This target poses a mixed chemical problem. Part of the site is the exposed edge of a β-strand, whose backbone can pair with a strand from a binder. Around it lie helices with oily side chains, and between these greasy patches sit charged residues of both signs. A binder has to satisfy the backbone, cover the oil and cope with the charges, all at once.

The target is a short-chain dehydrogenase from bacteria, and the sequence shown may be only one domain of it. The binder is a 72-residue miniprotein. Every structure and every outcome below was computed; nothing was measured in a laboratory.

Target: MKKTVLITGASAGIGRATAIFLAEHGYNVYGAARRIEKMADLTAYGIKPIVLDVTVDHSVEACVEQIINESGSIDILVNNAGFGSEGAIEDVTKQDAKYQMDVNVFGAMHLTQLVLPKMRENGYGKIINISSVCP

Starting design: MPDSKLVREVFLKLGGADAPVESYEVFREGPILIYNILIMSDVDPDKVTEEDEEELDRKVAKLVYETLKLND

Computed backbone of the complex, before any changes:
Amino acid sequence: MKKTVLITGASAGIGRATAIFLAEHGYNVYGAARRIEKMADLTAYGIKPIVLDVTVDHSVEACVEQIINESGSIDILVNNAGFGSEGAIEDVTKQDAKYQMDVNVFGAMHLTQLVLPKMRENGYGKIINISSVCP
Amino acid sequence: MPDSKLVREVFLKLGGADAPVESYEVFREGPILIYNILIMSDVDPDKVTEEDEEELDRKVAKLVYETLKLND
């Protein structure tokens, strides 16, 4: 049985590439973003676009509930709606890098808190938190 | 606390990091594995191309896939 993956930030960049890669390699992929119109072409890969605004509690709850209703589980969560620096690396202090990591983690925290109990109940789960910093 | 033996086993199986991984941590919570991966590209923004960005995206996507396969 295919593992079900929820990927945040799936409309572009790392999230989009990861969604495509995993869909091509035997995963049941939900690609999440605030607006799904940019993901319409992803359905050709078998990816299921799903609306998610991680800052809106009922959006997070509705997203998780929909996936559980449709696929029975969320086996893998890829948190990729991260925040990165576009400046030169010498302008990014150690303190700034820690702050950016903390914001990315807290931004995904509500989603993770809803998904963890489902994973525990099922006896399986993987959570991948991706942050990226570009100089 | 990160499991240093597990981290080393992951990097050995991945053949070294093709993606520019700054930090790769693995935590276990019962039956759940949690991976914190920090990507830090040493890319000059004045010289980066769309193709370079797409290549990075593919490398990270592959890293995620390989990470998922290690303990399945």

In the starting model, the binder's strand 3 (I32 to S41) ran alongside target residues G125 to V133, joined by backbone hydrogen bonds. Its helix 1 (D57 to L68) lay against target residues I14 to Y27. Each round below tested a change on the template, the best design so far.

### Round 1: V60I

When V60I was modeled in helix 1, the predicted complex with the target was unaffected, so the template stayed as it was. V60 had rested against the target's I14, and I60 did the same. Both side chains are oily and differ by a single carbon, which probably explains why the swap mattered so little.

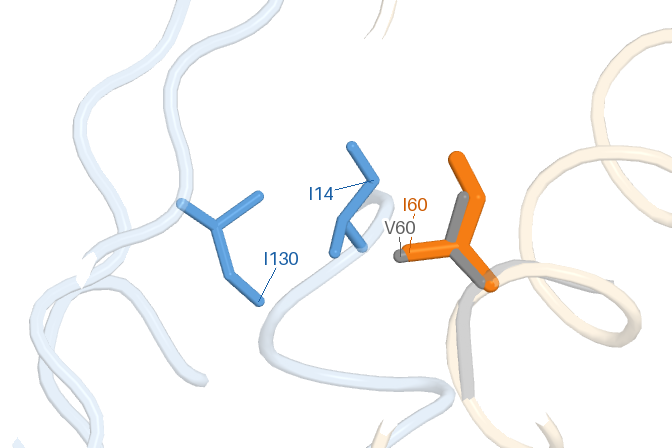
V60I in the binder, with the old side chain in gray, the new one in orange and the target's I14 and I130 in blue. Only one of the repeated predictions is pictured each time, with dashes for its possible hydrogen bonds; a bond that most other predictions lack is treated as absent in the text.

### Round 2: Y35V

It was Y35V, in the middle of strand 3, whose consequences were computed next: predicted binding held, and the template was kept. Y35 had covered the target's K126 and I128. V35 still met I128 and kept the backbone hydrogen bonds with I127 and N129, but it no longer covered K126. The shared backbone pairing probably counted for more here than the aromatic ring.

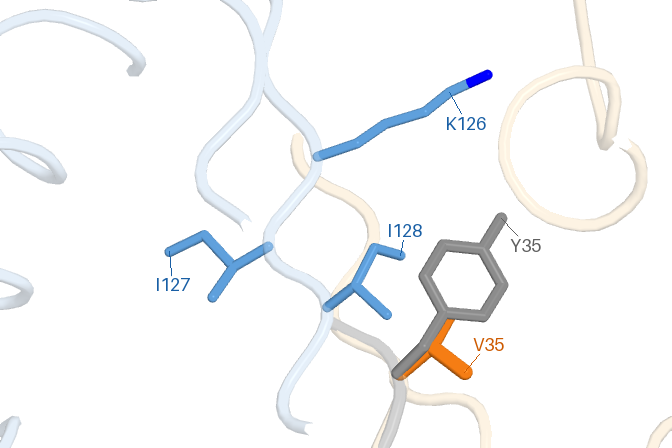
Y35V in the binder, beside the target's K126, I127 and I128.

### Round 3: Y65G

Summary for Y65G, in helix 1: a neutral change by prediction, not carried forward. Y65 had lain across the target's F21, L22, H25 and Y27. G65, with no side chain to offer, only grazed F21 and L22. The binder's L70 gained a backbone hydrogen bond to K126, which may have made up some of the loss, though the contacts alone don't settle it.

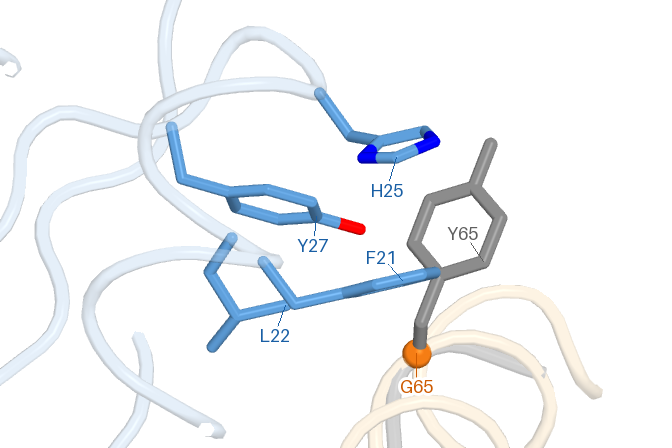
Y65G in the binder, beside the target's F21, L22, H25 and Y27.

### Round 4: E29Q and Y65F

E29Q in strand 2 with Y65F in helix 1: the pair was predicted to be on par with the template, which remained in place. E29 had formed a salt bridge with the target's R120. Q29 has no charge, but it held R120 through a hydrogen bond. F65 lacks tyrosine's hydroxyl yet touched the same four residues, F21, L22, H25 and Y27. Both new side chains could still do much of the old work, which fits the result.

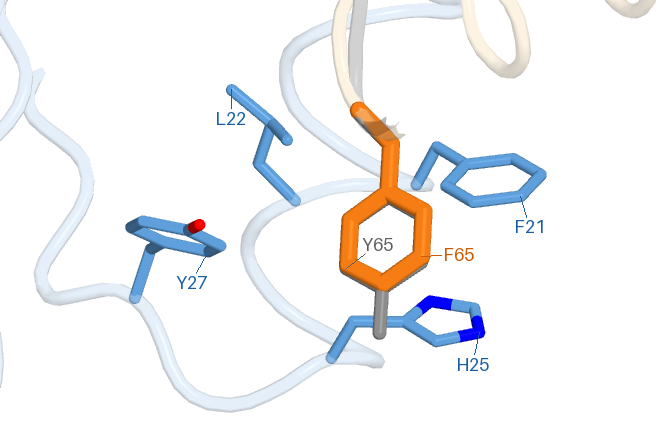
Y65F in the binder, beside the target's F21, L22, H25 and Y27.

### Round 5: E29W and L38D

When E29W in strand 2 and L38D in strand 3 were modeled together, the predicted complex was unaffected, and the template stood. W29 gave up the salt bridge with R120 and made only slight contact with R120 and L116. L38 had sat against the target's S131; D38 formed a hydrogen bond to it instead, as a polar side chain can. The binder's M40 also came to rest on P135. Since the two changes came together, their separate effects can't be told apart.

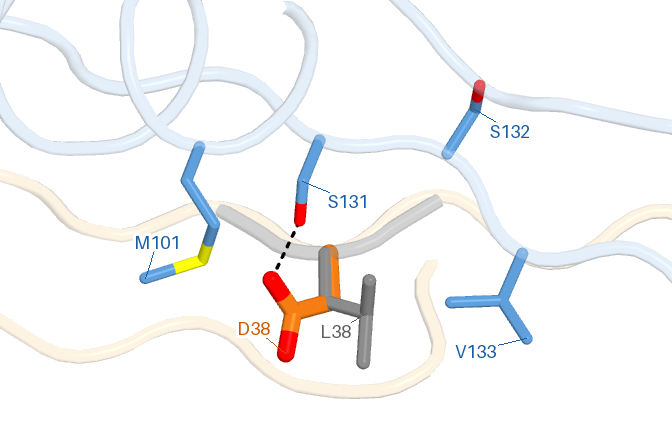
L38D in the binder, beside the target's M101, S131, S132 and V133.

### Round 6: Y65N

It was Y65N, back in helix 1, whose effect was computed here: predicted binding held, with no change to the template. N65 kept contact with the target's F21, L22 and H25 but lost Y27. Asparagine is smaller than tyrosine and has no ring. Together with the glycine result, this suggests that the aromatic side chain was not essential at this position.

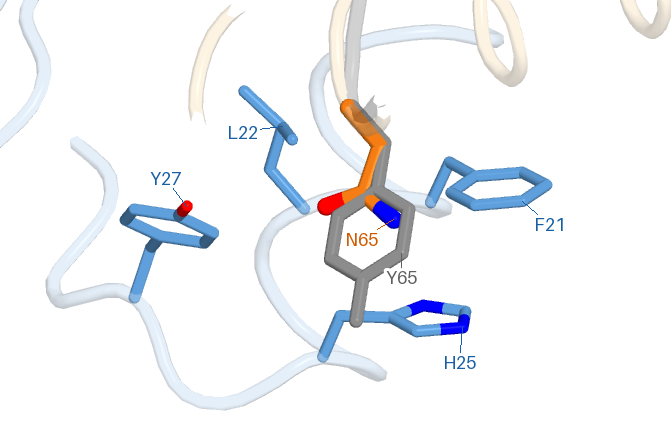
Y65N in the binder, beside the target's F21, L22, H25 and Y27.

### Round 7: L68R

Summary for L68R, near the end of helix 1: a predicted setback, and the change was dropped. L68 had filled an oily spot formed by the target's L22, Y27, I76 and I128, along with the carbon chain of K126. R68 only brushed Y27 and K126. The binder's T67 picked up hydrogen bonds to K126, but the backbone pairing between S41 and V133 disappeared. A positive charge is probably a poor fit among oily residues and close to a lysine.

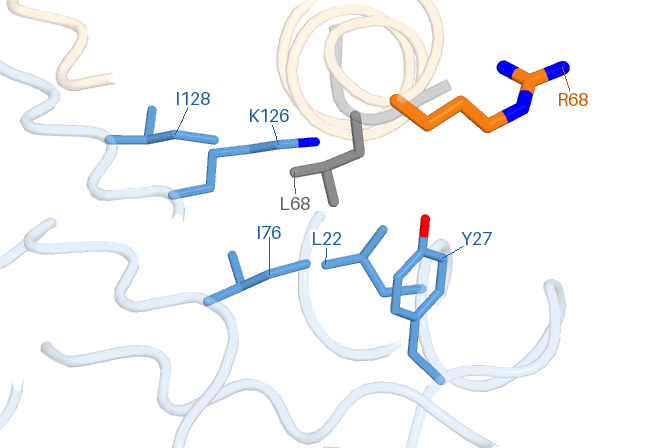
L68R in the binder, beside the target's L22, Y27, I76, K126 and I128.

### Round 8: L38E

L38E in strand 3 of the binder: likely on par with the template, according to the prediction, so nothing was carried forward. E38 left S131 and lay against the target's V133, while the neighboring I39 lost its contact with S132. L38 had touched little of the target to begin with, so there was probably little to lose by making it polar.

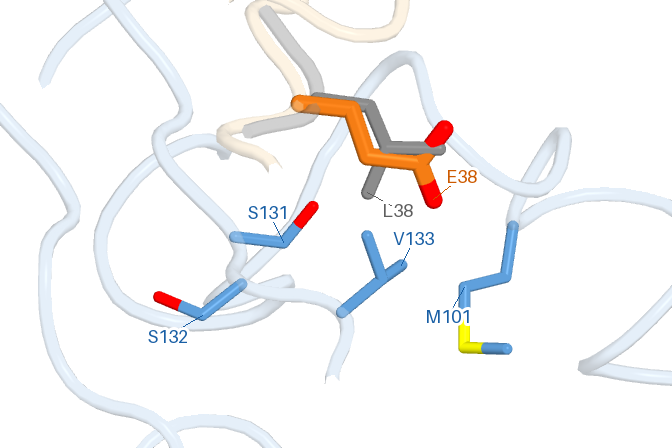
L38E in the binder, beside the target's M101, S131, S132 and V133.

### Round 9: A61L

When A61L was modeled in helix 1, the complex was predicted to be strongly destabilized, and the template was retained. A61 had nestled against the target's A17, T18 and F21. L61 touched the same three residues, but the whole binder shifted. I32 lost L116, Y35 lost I128 and L38 lost S131. Leucine is much bulkier than alanine, and the likeliest reading is that there was no room for it.

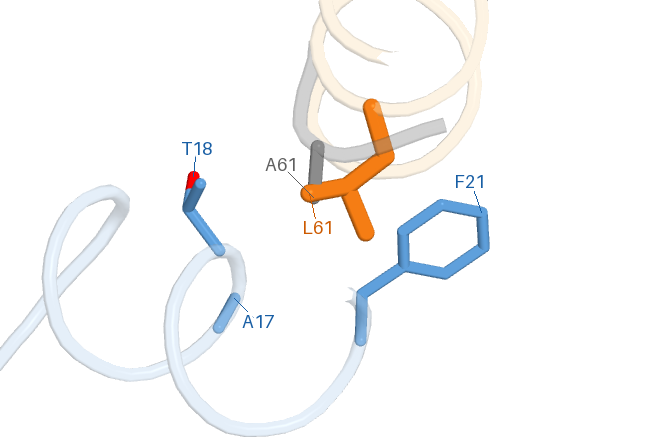
A61L in the binder, beside the target's A17, T18 and F21.

### Round 10: I37N and K62I

It was I37N in strand 3, paired with K62I in helix 1, whose consequences were computed: predicted binding worsened, and neither change was kept. N37 held its backbone bond with the target's N129, but a different hydrogen bond replaced the backbone pairing with S131. I62 still touched F21, as K62 had. The binder's D3 gained a salt bridge with R120, evidently not enough to compensate. Trading an oily side chain for a polar one at 37 may have been the cause, but this pair alone can't prove it.

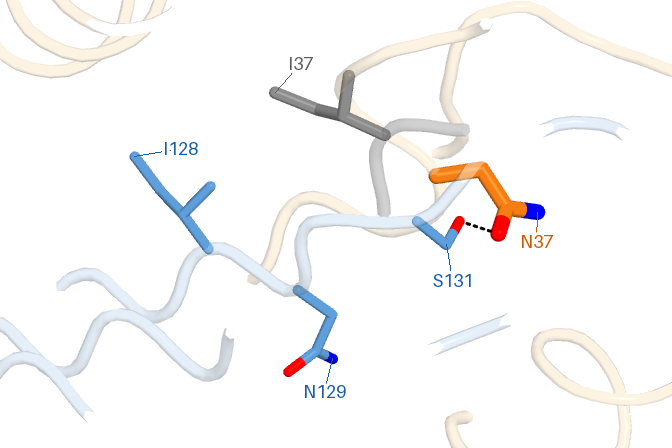
I37N in the binder, beside the target's I128, N129 and S131.

### Round 11: R28E and S41I

Summary for R28E in strand 2 with S41I at the end of strand 3: a predicted improvement, and the pair became the new template. Position 28 had no steady contact with the target before or after. I41 kept the backbone pairing with V133. Elsewhere, I37 settled on I128, D42 on P135, and the side chain of D57 formed a hydrogen bond to the backbone of I14. L38 lost its firm contact with S131. Those gains fit the outcome, but they don't show which change brought it about.

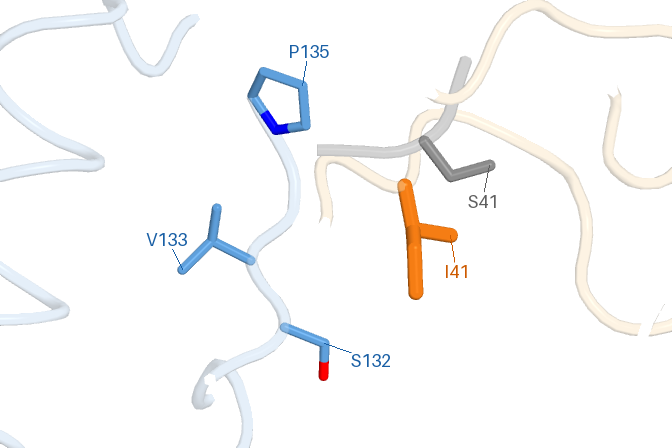
S41I in the binder, beside the target's S132, V133 and P135.

### Round 12: L38A and M40L

L38A and M40L, both in strand 3 of the binder: likely on par with the new template, by prediction, so they were not adopted. L38 now only skimmed the target's S131, and A38 did the same. M40 had rested on P135, whereas L40 made light contact with V133. L33 also let go of K126, while I37 gained I130. With so little contact at 38 beforehand, trimming that side chain probably cost little.

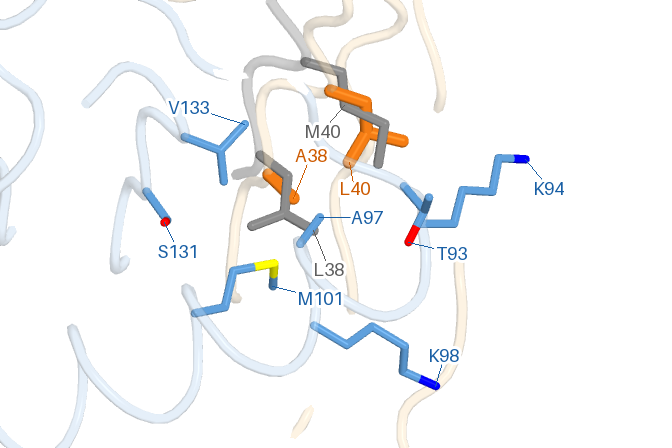
L38A and M40L in the binder, beside the target's T93, K94, A97, K98, M101, S131 and V133.

### Round 13: L38F

When L38F was modeled in strand 3, the complex was predicted to be destabilized, and the template was left alone. F38 touched more of the target than L38 had, sitting against S131 and V133. Yet I37 lost I128, D42 lost P135, and D57 lost its hydrogen bond to the backbone of I14. The large ring probably gained its own contacts at its neighbors' expense.

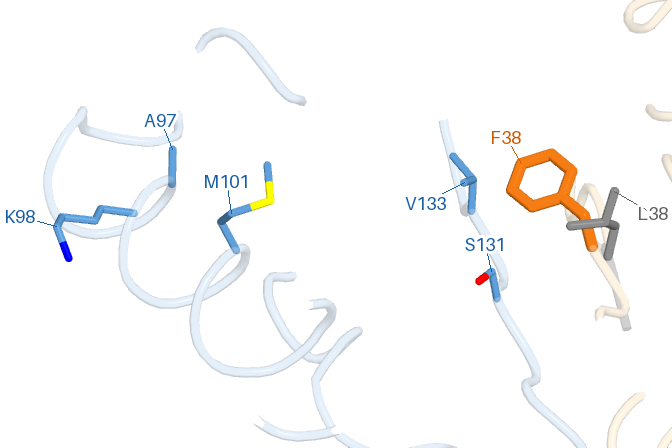
L38F in the binder, beside the target's A97, K98, M101, S131 and V133.

### Round 14: I37D

It was I37D, in strand 3, whose consequences were computed this time: predicted binding worsened sharply, and the change was discarded. I37 had covered the target's I128 and paired through its backbone with N129 and S131. D37 kept only the N129 pairing. Next to it, I39 lost its backbone bonds with S131 and V133. A charged side chain is probably costly beside the oily I128.

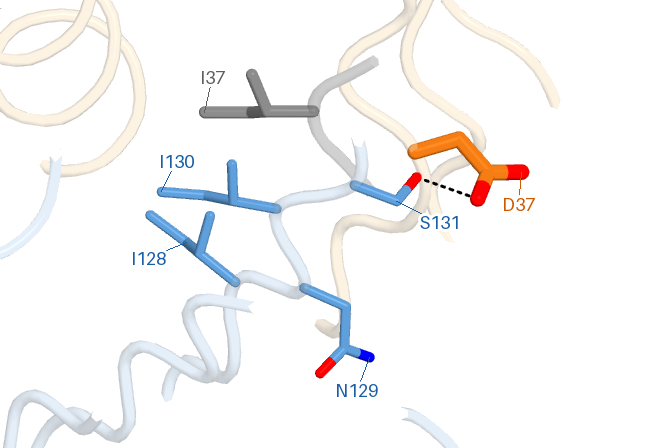
I37D in the binder, beside the target's I128, N129, I130 and S131.

### Round 15: L33R

Summary for L33R, early in strand 3: a predicted improvement, which made it the new template. R33 kept the backbone pairing with the target's G125 and I127 but gave up L33's contact with K126. Elsewhere, E29 lay more closely on R120, I37 reached I130 and P45 met E90. Arginine and K126 are both positive, so charge attraction between them can't be the reason, and the contacts don't fully explain the gain.

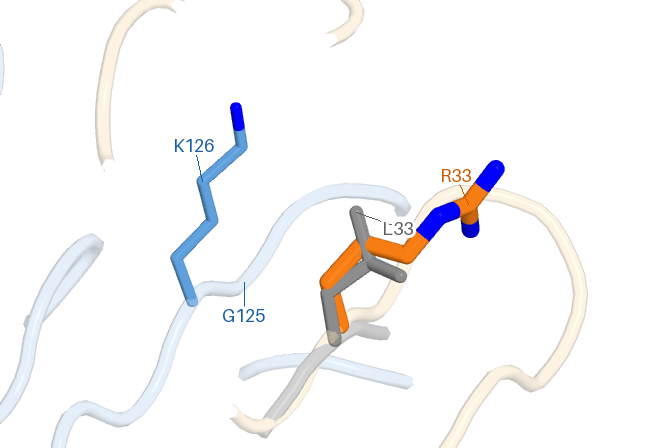
L33R in the binder, beside the target's G125 and K126.

### Round 16: Y65N

Y65N in helix 1 of the binder, now on the newer template: likely on par with it, by prediction, so Y65 remained. Y65 had covered F21, L22, H25 and Y27. N65 kept only F21 and L22, losing the two aromatic partners. The smaller polar side chain was again tolerated, as it had been on the earlier template.

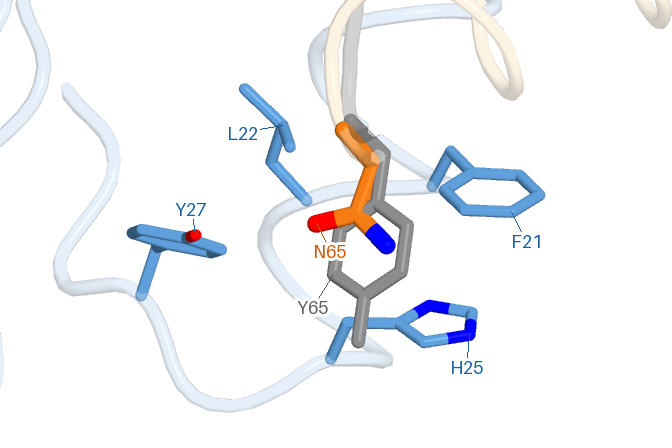
Y65N in the binder, beside the target's F21, L22, H25 and Y27.

### The design that came out

The best design overall was the one from round 15, carrying R28E, L33R and S41I. It was predicted to bind better than the starting design, and its modeled interface was confident. In that model, I41 also lay against the target's I89, V92 and T93, an oily contact that serine could hardly match.

Final design: MPDSKLVREVFLKLGGADAPVESYEVFEEGPIRIYNILIMIDVDPDKVTEEDEEELDRKVAKLVYETLKLND

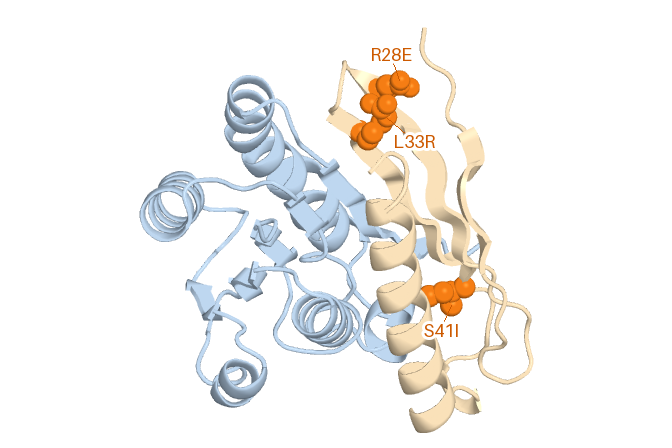
The whole final complex, with the target in pale blue, the binder in pale orange and the side chains that differ from the start as orange spheres.

### What this target wants from a binder

The predictions favor a binder strand that pairs with the target's backbone from G125 to V133, and a helix that lies against I14 to Y27.

On the strand, position 37 appears to need an oily side chain near I128: aspartate was strongly disfavored, and asparagine fared poorly in a pair. Position 38 is more forgiving. Glutamate was tolerated alone, and aspartate and alanine in pairs, but phenylalanine was not, so bulk is the thing to avoid. Valine can stand in for tyrosine at 35. Arginine is favored at 33, for reasons that remain unclear. Isoleucine at 41 looks promising, though it was tested only alongside R28E.

On the helix, position 61 should stay small, and position 68 should stay oily rather than positively charged. Valine and isoleucine serve equally well at 60. Position 65 accepts tyrosine, asparagine or even glycine, and phenylalanine was tolerated in a pair, so it is a poor place to look for large gains.

At position 29, glutamate can form a salt bridge with R120, but glutamine and tryptophan were each tolerated in pairs, so that charge may not be essential. Overall, the predictions favor preserving the backbone pairing and the snug oily contacts first, and distrusting any larger side chain that wins contacts by pushing its neighbors away.